Interviewer: What is the target?

Designer: It is RraB, a ribonuclease E inhibitor from Betaproteobacteria, or possibly one domain of it. The site spans a helix, neighbouring strands and loops. All structures and binding effects here are computed, not measured.

Interviewer: The target sequence is MQDTWPSDADGDVFRRLASDDFDFSMSHSIDFNVDFDSWPPSPDLVTVLKNQYPKLRVFEPRDGYRGYIQFVVDAKLTYELVMFVQSEVSALVRSYGGICESWGVMNK

The starting binder, a nanobody, is QVQLQESGGGLVQAGGSLRLSCAASGRTYRIKARGWFRQAPGKEREFVATINLRRPQHYYTDSVKGRFTISRDNAKNTVYLQMNSLKPDDTAVYYCAASGTRIFVYYSAELYDYWGQGTQVTVSS

Here is the predicted structure of the unmutated complex.
């Protein structure tokens, strides 16, 4: 079987999911996480993110863990999508001390 | 490089409780998540619970929500599964697992790099 994804951490996950029963043809709830150098993030940033990604939750610091923002995109899971979202959101949040470098799938 | 060892399995009557433990040793600094899967005879392995070690998030399969609780003790490199209100359908070999990836598809066994050898849980009616 030919490798159809780049040789990076995100591409490796796609190859692993392809070897499982993951259904790439259906829509999934894909979560993305934004971490920050300091807490809380600017309310203006939260407003901008929520306008673009309305399924957004703010998770306050607790139990020694830092706070973070998580938003969900309902879409077919593709490498192009996850790389685009991580890149575009990271560019948006960088000046606020933020970064978007993790994602996950919340449902089967 | 990472070894996982389950303990705490056994025989229990329906409605009872058990606590499973999973101790990790070796190069544990790369582990991002720890989870539990189970396999009943003649069935495929299924996801039970997972905990994200970077964020205070826990996920459970629907059939165990409200009955099972995953937790951790970082000082001991140990993850626990508290199983309450046990049912005969919970009978299975329980496996602990660990993932080193920053990408979190919590229910997919393929995303877990390290596995224990399993501990039997038997729930009598």
């Amino acid at each position: 079987m030919q490798d159809t994804w780049p040789s990076d951490a995100d591409g490796d996950v796609f190859r692993r999911l392809a070897s499982d029963d993951f259904d790439f043809s259906m829509s999934h709830s894909i979560d993305f996480n934004v971490d920050f150098d300091s807490w809380p993030p600017s309310p203006d940033l939260v407003t901008v993110l929520k306008n673009q990604y309305p399924k957004l939750r703010v998770f306050e610091p607790r139990d020694g863990y830092r706070g973070y923002i998580q938003f969900v995109v309902d879409a077919k899971l593709t490498y192009e999508l996850v790389m685009f979202v991580q890149s575009e959101v990271s560019a948006l949040v960088r000046s606020y001390g933020g970064i978007c470098e993790s994602w996950g799938v919340m449902n089967k | 490089q990472v070894q996982l060892q389950e303990s705490g399995g056994g025989l229990v009557q329906a409605g009872g409780s058990l606590r499973l433990s999973c101790a990790a040793s070796g190069r544990t600094y790369r582990i991002k998540a720890r989870g539990w899967f189970r396999q009943a005879p003649g069935k495929e392995r299924e996801f039970v619970a997972t905990i994200n070690l970077r964020r205070p998030q826990h996920y459970y399969t629907d059939s165990v929500k409200g009955r099972f609780t995953i937790s951790r003790d970082n000082a001991k490199n140990t993850v626990y599964l508290q199983m309450n209100s046990l049912k005969p359908d919970d009978t299975a070999v329980y496996y602990c697992a660990a993932s080193g990836t920053r990408i979190f598809v919590y229910y997919s066994a393929e995303l877990y790099d390290y596995w224990g050898q399993g501990t039997q849980v038997t729930v009598s009616s």

Numbering is sequential along each chain. How do they meet?

Designer: The binder's CDR3 lies against the target's helix around Val13 and Arg16 and pairs with its backbone at Trp103 and Val105. CDR2 reaches the target's Asn33, Asp35 and Tyr68. Each trial modifies the best binder so far, the incumbent.

Interviewer: What happens with Y106W+S108L+L111E, in CDR3?

Designer: It ranks far worse, with no reliable pose. Originally, Tyr106 touches the target's Met106, Ser108 hydrogen-bonds to its Asp20, and Leu111 rests on its Val13, Arg16 and Leu17. Glutamate may suit that largely greasy patch poorly, but the replacements cannot be judged separately.

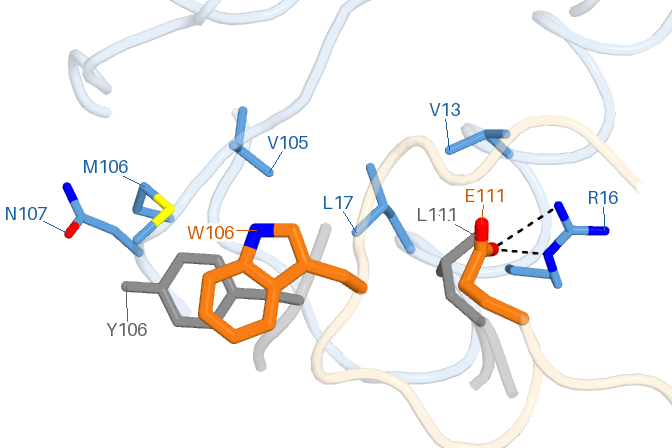
Y106W and L111E near the target's Met106 and Leu17, with old side chains gray, new ones orange and target residues blue. Dashes in these pictures mark polar contacts in a single prediction; the text follows the consensus of the predictions, so the two can differ.

Interviewer: And P56D+Y106F+L111A?

Designer: Computed binding drops sharply, and the pose is uncertain. Pro56, in CDR2, normally lies against the target's Arg62 and Tyr65. Phenylalanine lacks tyrosine's hydroxyl, and alanine would cover less of the target's helix; any of these changes could matter.

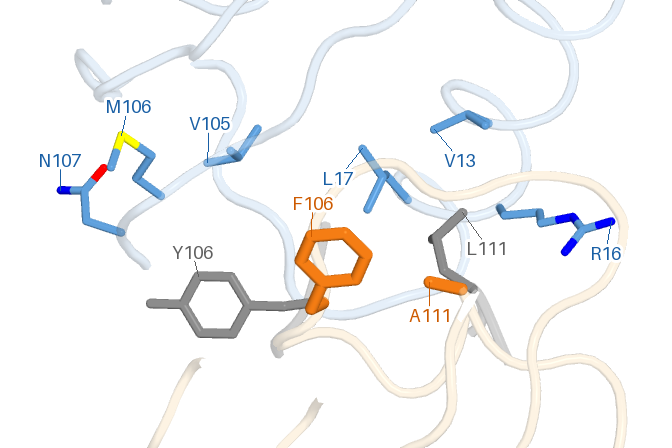
Y106F and L111A, laid onto the earlier pose, near the target's Met106 and Val13.

Interviewer: What about E110A, in CDR3?

Designer: It ranks better and becomes the incumbent. Alanine touches the target's Arg16 and Asp20, as glutamate does. The likely benefit is removing a negative charge beside Asp20.

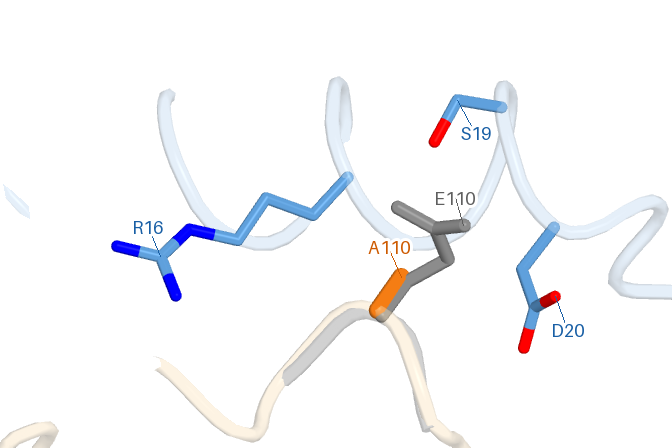
E110A beside the target's Arg16 and Asp20.

Interviewer: How does F104I+Y107N+S108V fare?

Designer: This CDR3 variant comes out behind in the prediction. Ile104 preserves backbone pairing with the target's Trp103 and Val105. The binder's Asn107 touches the target's Met106 in place of Lys108. Val108 adds packing but cannot hydrogen-bond to the target's Asp20 as serine does, a possible cost.

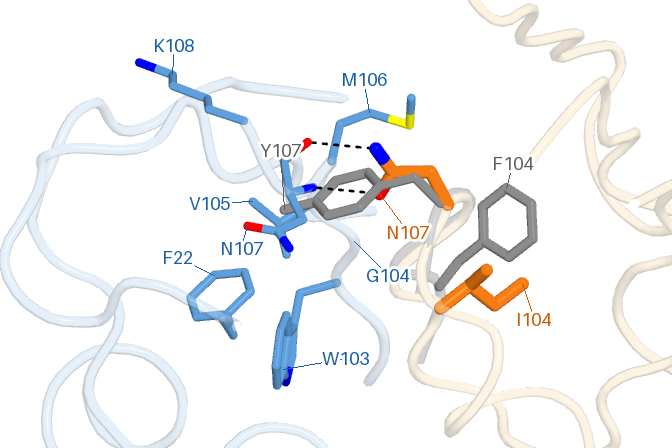
Y107N and F104I along the target's Trp103 to Lys108.

Interviewer: And P56D+I103L+D113S?

Designer: It is a much poorer predicted binder. Asp56 gains a salt bridge to the target's Arg62, but CDR3 loosens. Leu103 only grazes the target, whereas isoleucine nestles against its Asp10, Val13 and Trp103, and Ser113 loses aspartate's salt bridge to its Arg16. Those losses probably outweigh the gain.

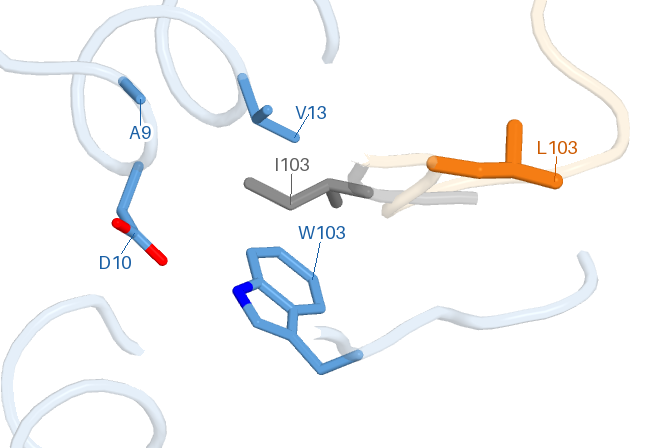
I103L near the target's Asp10, Val13 and Trp103.

Interviewer: What does L53E+I103L do?

Designer: It ranks far worse, without a dependable pose. Leu53, in CDR2, only brushes the target's Tyr65. Both trials containing Leu103 fare badly, suggesting that isoleucine's branching fits better, though neither isolates it.

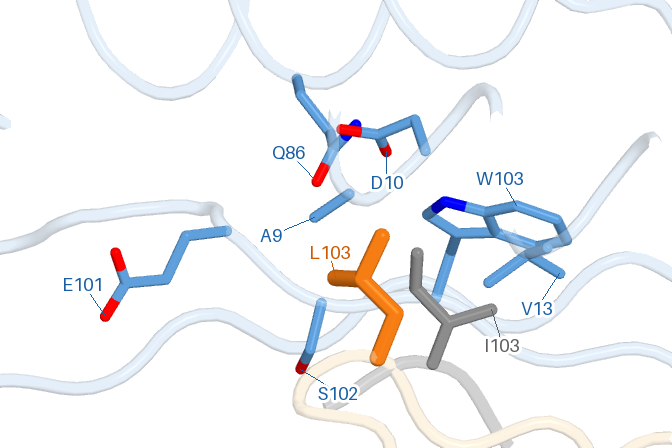
I103L with the target's Val13 and Trp103.

Interviewer: How about R55M+Y107W+S108T?

Designer: The combination is predicted to be very harmful. In CDR2, Met55 still lies against the target's Asn33 and Tyr68 but loses arginine's salt bridge to Asp35 and hydrogen bond to Ser102, plausibly the main cost. The binder's Trp107 reaches the target's Phe22, and Thr108 keeps the bond to its Asp20.

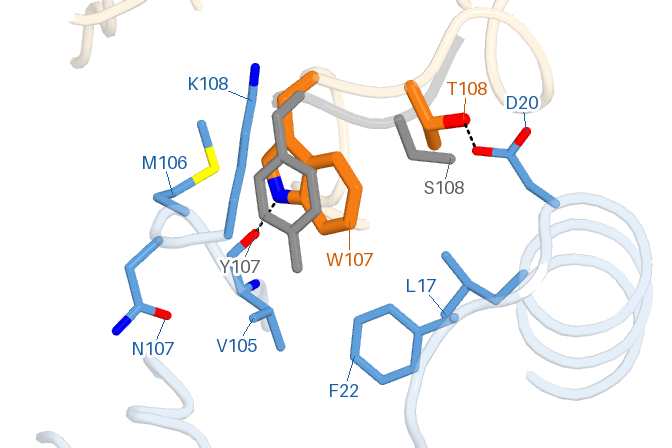
Y107W and S108T near the target's Phe22 and Asp20.

Interviewer: And L53V+R55K+Y106F?

Designer: Computed binding falls steeply, and no trustworthy pose emerges. Lysine keeps the charge at 55 but may not bridge the target's Asp35 and Ser102 as arginine does. With Leu53 shortened and Tyr106's hydroxyl gone too, the cause stays open.

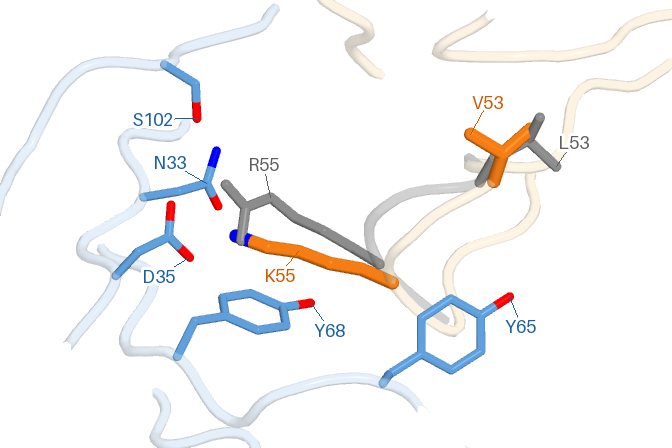
R55K and L53V, laid onto the earlier pose, near the target's Asp35 and Tyr65.

Interviewer: What comes of R102K+A110G, in CDR3?

Designer: It ranks far worse, and its placement is unresolved. The incumbent's Arg102 forms a salt bridge with the target's Asp10 and bonds to its Glu101 backbone. Lysine changes that geometry, while glycine removes the methyl beside the target's Arg16 and Asp20 and may loosen the loop.

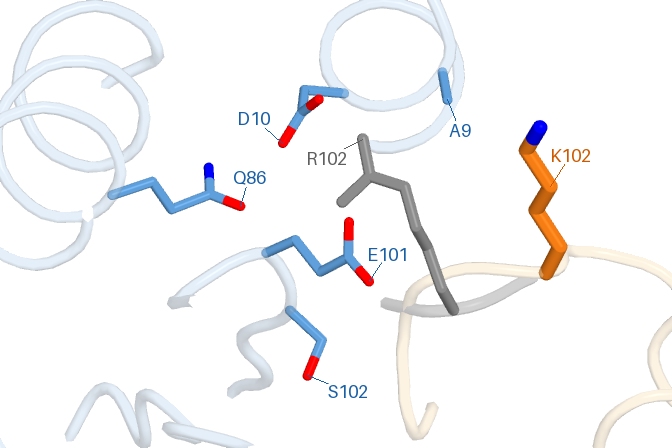
R102K near the target's Asp10 and Glu101.

Interviewer: What about Y107N alone?

Designer: It comes out behind in the prediction. Like tyrosine, asparagine bonds to the backbone of the target's Asn107, but its packing shifts from the target's Lys108 to Met106. Losing the ring's broad surface may explain the drop.

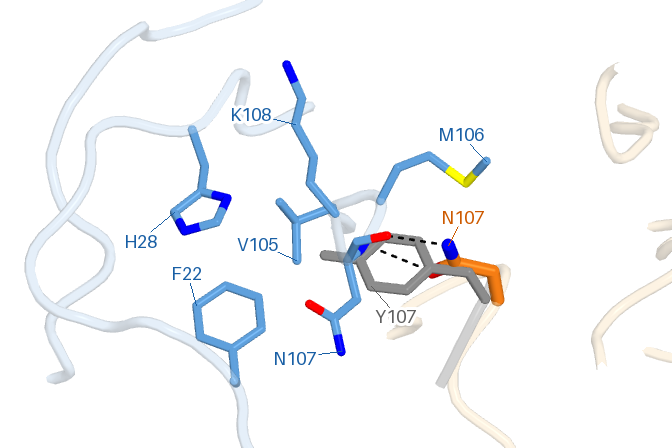
Y107N beside the target's Met106, Asn107 and Lys108.

Interviewer: And P56G+F104I+Y107N?

Designer: This is a better predicted binder, and all three replacements join E110A in the incumbent. Gly56 largely gives up proline's contact with the target's Arg62 and Tyr65, while the binder's Arg54 gains a backbone bond to the target's Arg66, and Gln57 bonds to its Asn33 instead of Tyr68. Ile104 and the binder's Asn107 keep their bonds to the target's backbone. Glycine may let CDR2 settle differently, but it is never tried alone.

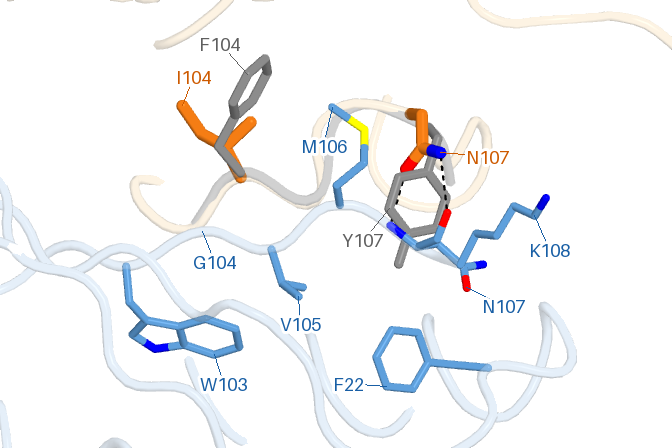
Y107N and F104I near the target's Trp103, Val105 and Met106.

Interviewer: How does N52V+Q57F+N107L compare?

Designer: It ranks far worse. In CDR2, Val52 loses a faint contact with the target's Tyr65, and Phe57 trades the hydrogen bond to its Asn33 for packing on Asp35. Leu107 keeps packing but loses the bond to the target's backbone. These spots seem to prefer polar partners.

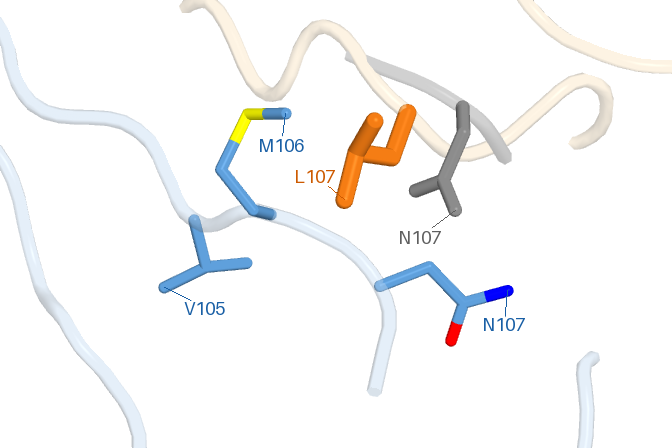
N107L against the target's Val105, Met106 and Asn107.

Interviewer: What about R102D+L111M, in CDR3?

Designer: Computed binding goes up, and both replacements are carried forward. Met111 touches the target's Val13 and Arg16, regains Leu17, and adds a backbone hydrogen bond to Arg16. Asp102 bonds to the target's Ser102, but loses the Asp10 salt bridge and sits near the like-charged Asp35. Better helix coverage may compensate, though neither replacement is isolated.

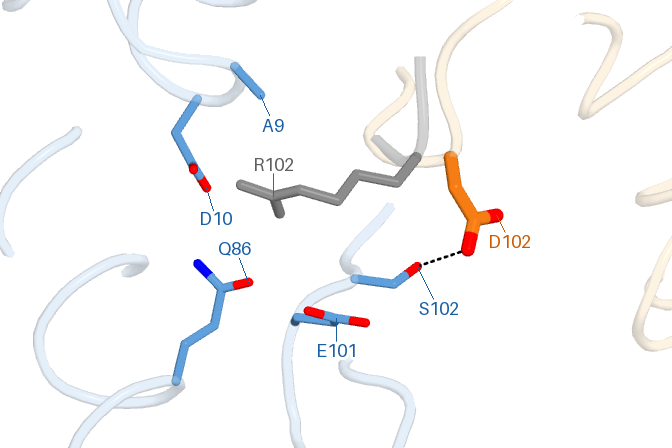
R102D near the target's Asp10, Glu101 and Ser102.

Interviewer: And Y59Q+N107S?

Designer: The pair is predicted to be harmful. In CDR2, Tyr59 hydrogen-bonds to the target's Asp31 and Gln70; glutamine keeps only the Asp31 bond. Ser107 retains its bond to the target's backbone but packs less. Both may be too small.

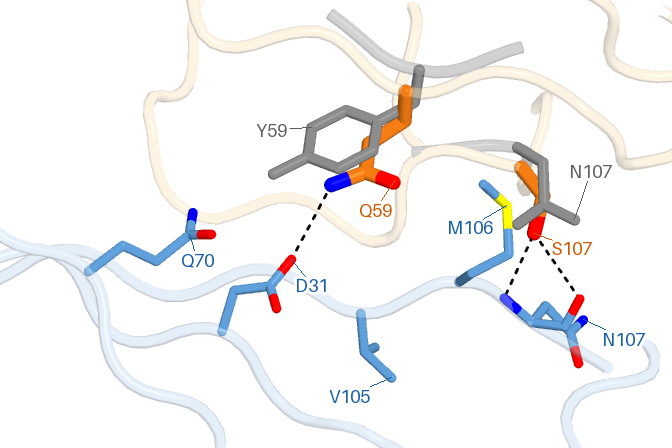
N107S and Y59Q near the target's Asn107, Asp31 and Gln70.

Interviewer: What does V105F+Y106S do, in CDR3?

Designer: It comes out far behind in the prediction. Phe105 leaves valine's place by the target's Leu17 and Val105 for its Asp31 and Met106. Ser106 loses tyrosine's bond to the target's Asp31 and most of its packing. Backbone pairing with the target's Val105 also goes, suggesting a displaced loop.

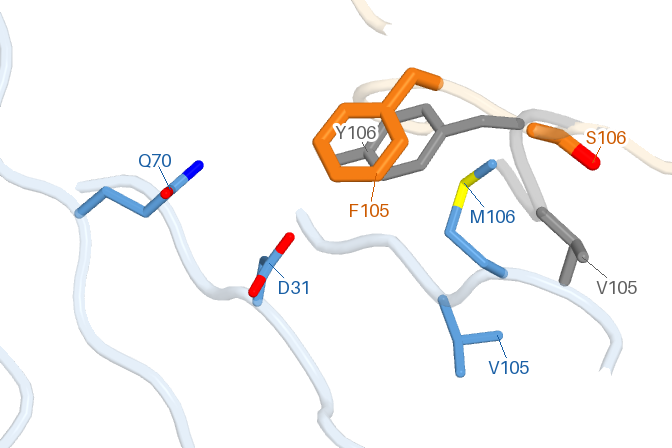
V105F and Y106S, with the old binder laid onto the new pose, near the target's Asp31 and Met106.

Interviewer: How about M111R?

Designer: It ranks far worse. Arginine loses methionine's contacts with the target's Val13 and Leu17 and brings positive charge close to its Arg16. Repulsion and lost hydrophobic packing probably both contribute.

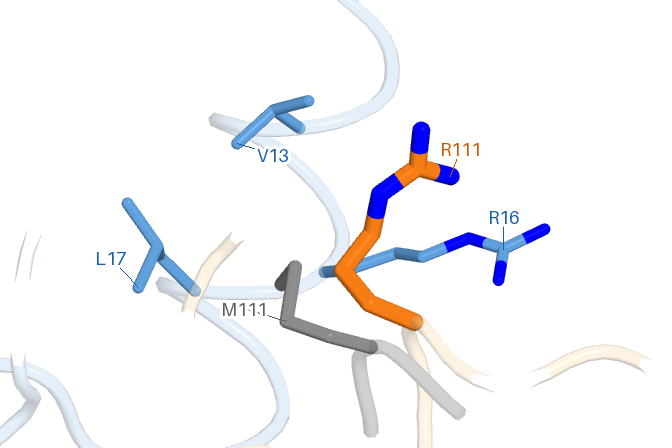
M111R beside the target's Val13, Arg16 and Leu17.

Interviewer: And Y59N+Y112I?

Designer: Computed binding goes down. Asn59 still touches the target's Met106 but bonds to neither Asp31 nor Gln70. Position 112, in CDR3, only skims the target's Arg16 either way, so the shorter side chain at 59 is the likelier cause.

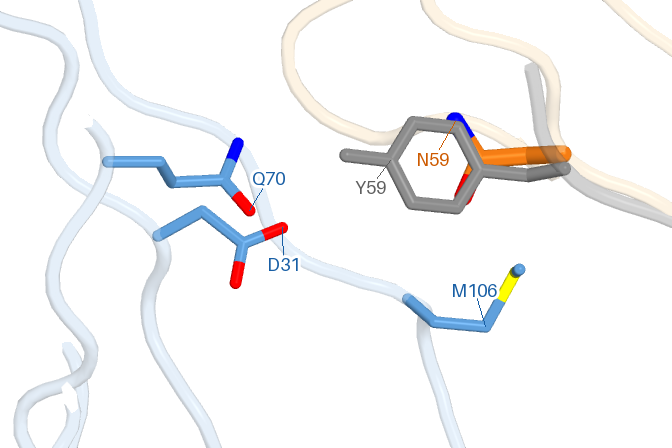
Y59N near the target's Asp31, Gln70 and Met106.

Interviewer: What happens with I104P?

Designer: It is a far poorer predicted binder. Proline packs against the target's Val13 and Trp103 but loses the backbone bond to Trp103. It has no amide hydrogen to donate, which probably breaks that pairing.

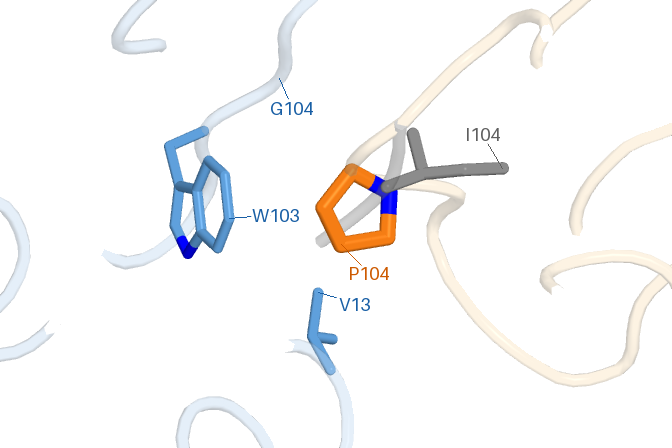
I104P beside the target's Val13 and Trp103.

Interviewer: And H58I+D102N+Y106P?

Designer: It ranks worse. Position 58, in CDR2, makes no lasting contact before or after. Asn102 loses the bonds to the target's Ser102, while Pro106 keeps contact with its Met106 but loses the bonds to Asp31 and the Val105 backbone. Either loss could matter.

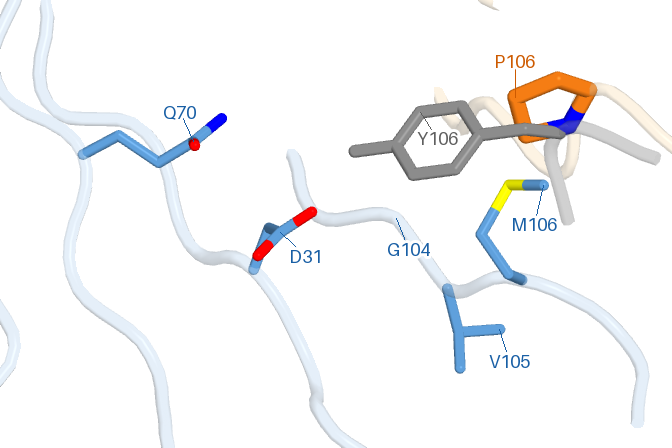
Y106P near the target's Asp31, Val105 and Met106.

Interviewer: Which design is best overall?

Designer: The incumbent with P56G+R102D+F104I+Y107N+A110 in place of glutamate, together with L111M, ranks far better than the start and has a confidently predicted interface. Its sequence is QVQLQESGGGLVQAGGSLRLSCAASGRTYRIKARGWFRQAPGKEREFVATINLRRGQHYYTDSVKGRFTISRDNAKNTVYLQMNSLKPDDTAVYYCAASGTDIIVYNSAAMYDYWGQGTQVTVSS

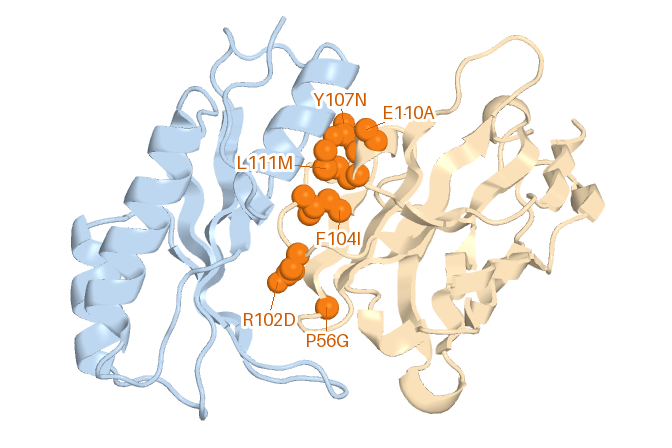
The final complex, target pale blue and binder pale orange, with side chains that differ from the start as orange spheres.

Interviewer: What does this target want from a binder?

Designer: The predictions favor a CDR3 whose positions 104 and 106 pair with the backbone of the target's Trp103 and Val105. They favor hydrophobic Ile103, Val105 and Met111 on the binder against the target's helix, and a small, uncharged alanine at 110.

Polar contacts surround that core. The binder's Arg54 and Arg55 meet the target's Asp35, Gln57 its Asn33, Tyr59 and Tyr106 its Asp31, Asp102 its Ser102, Ser108 its Asp20, and Asp113 its Arg16. Much of this evidence comes from combined replacements, and Y107N comes out ahead only alongside P56G and F104I.

The predictions disfavor proline in the paired stretch, charge at 111, and shrinking the tyrosines at 59 and 106 or trading polar bonds for hydrophobic bulk.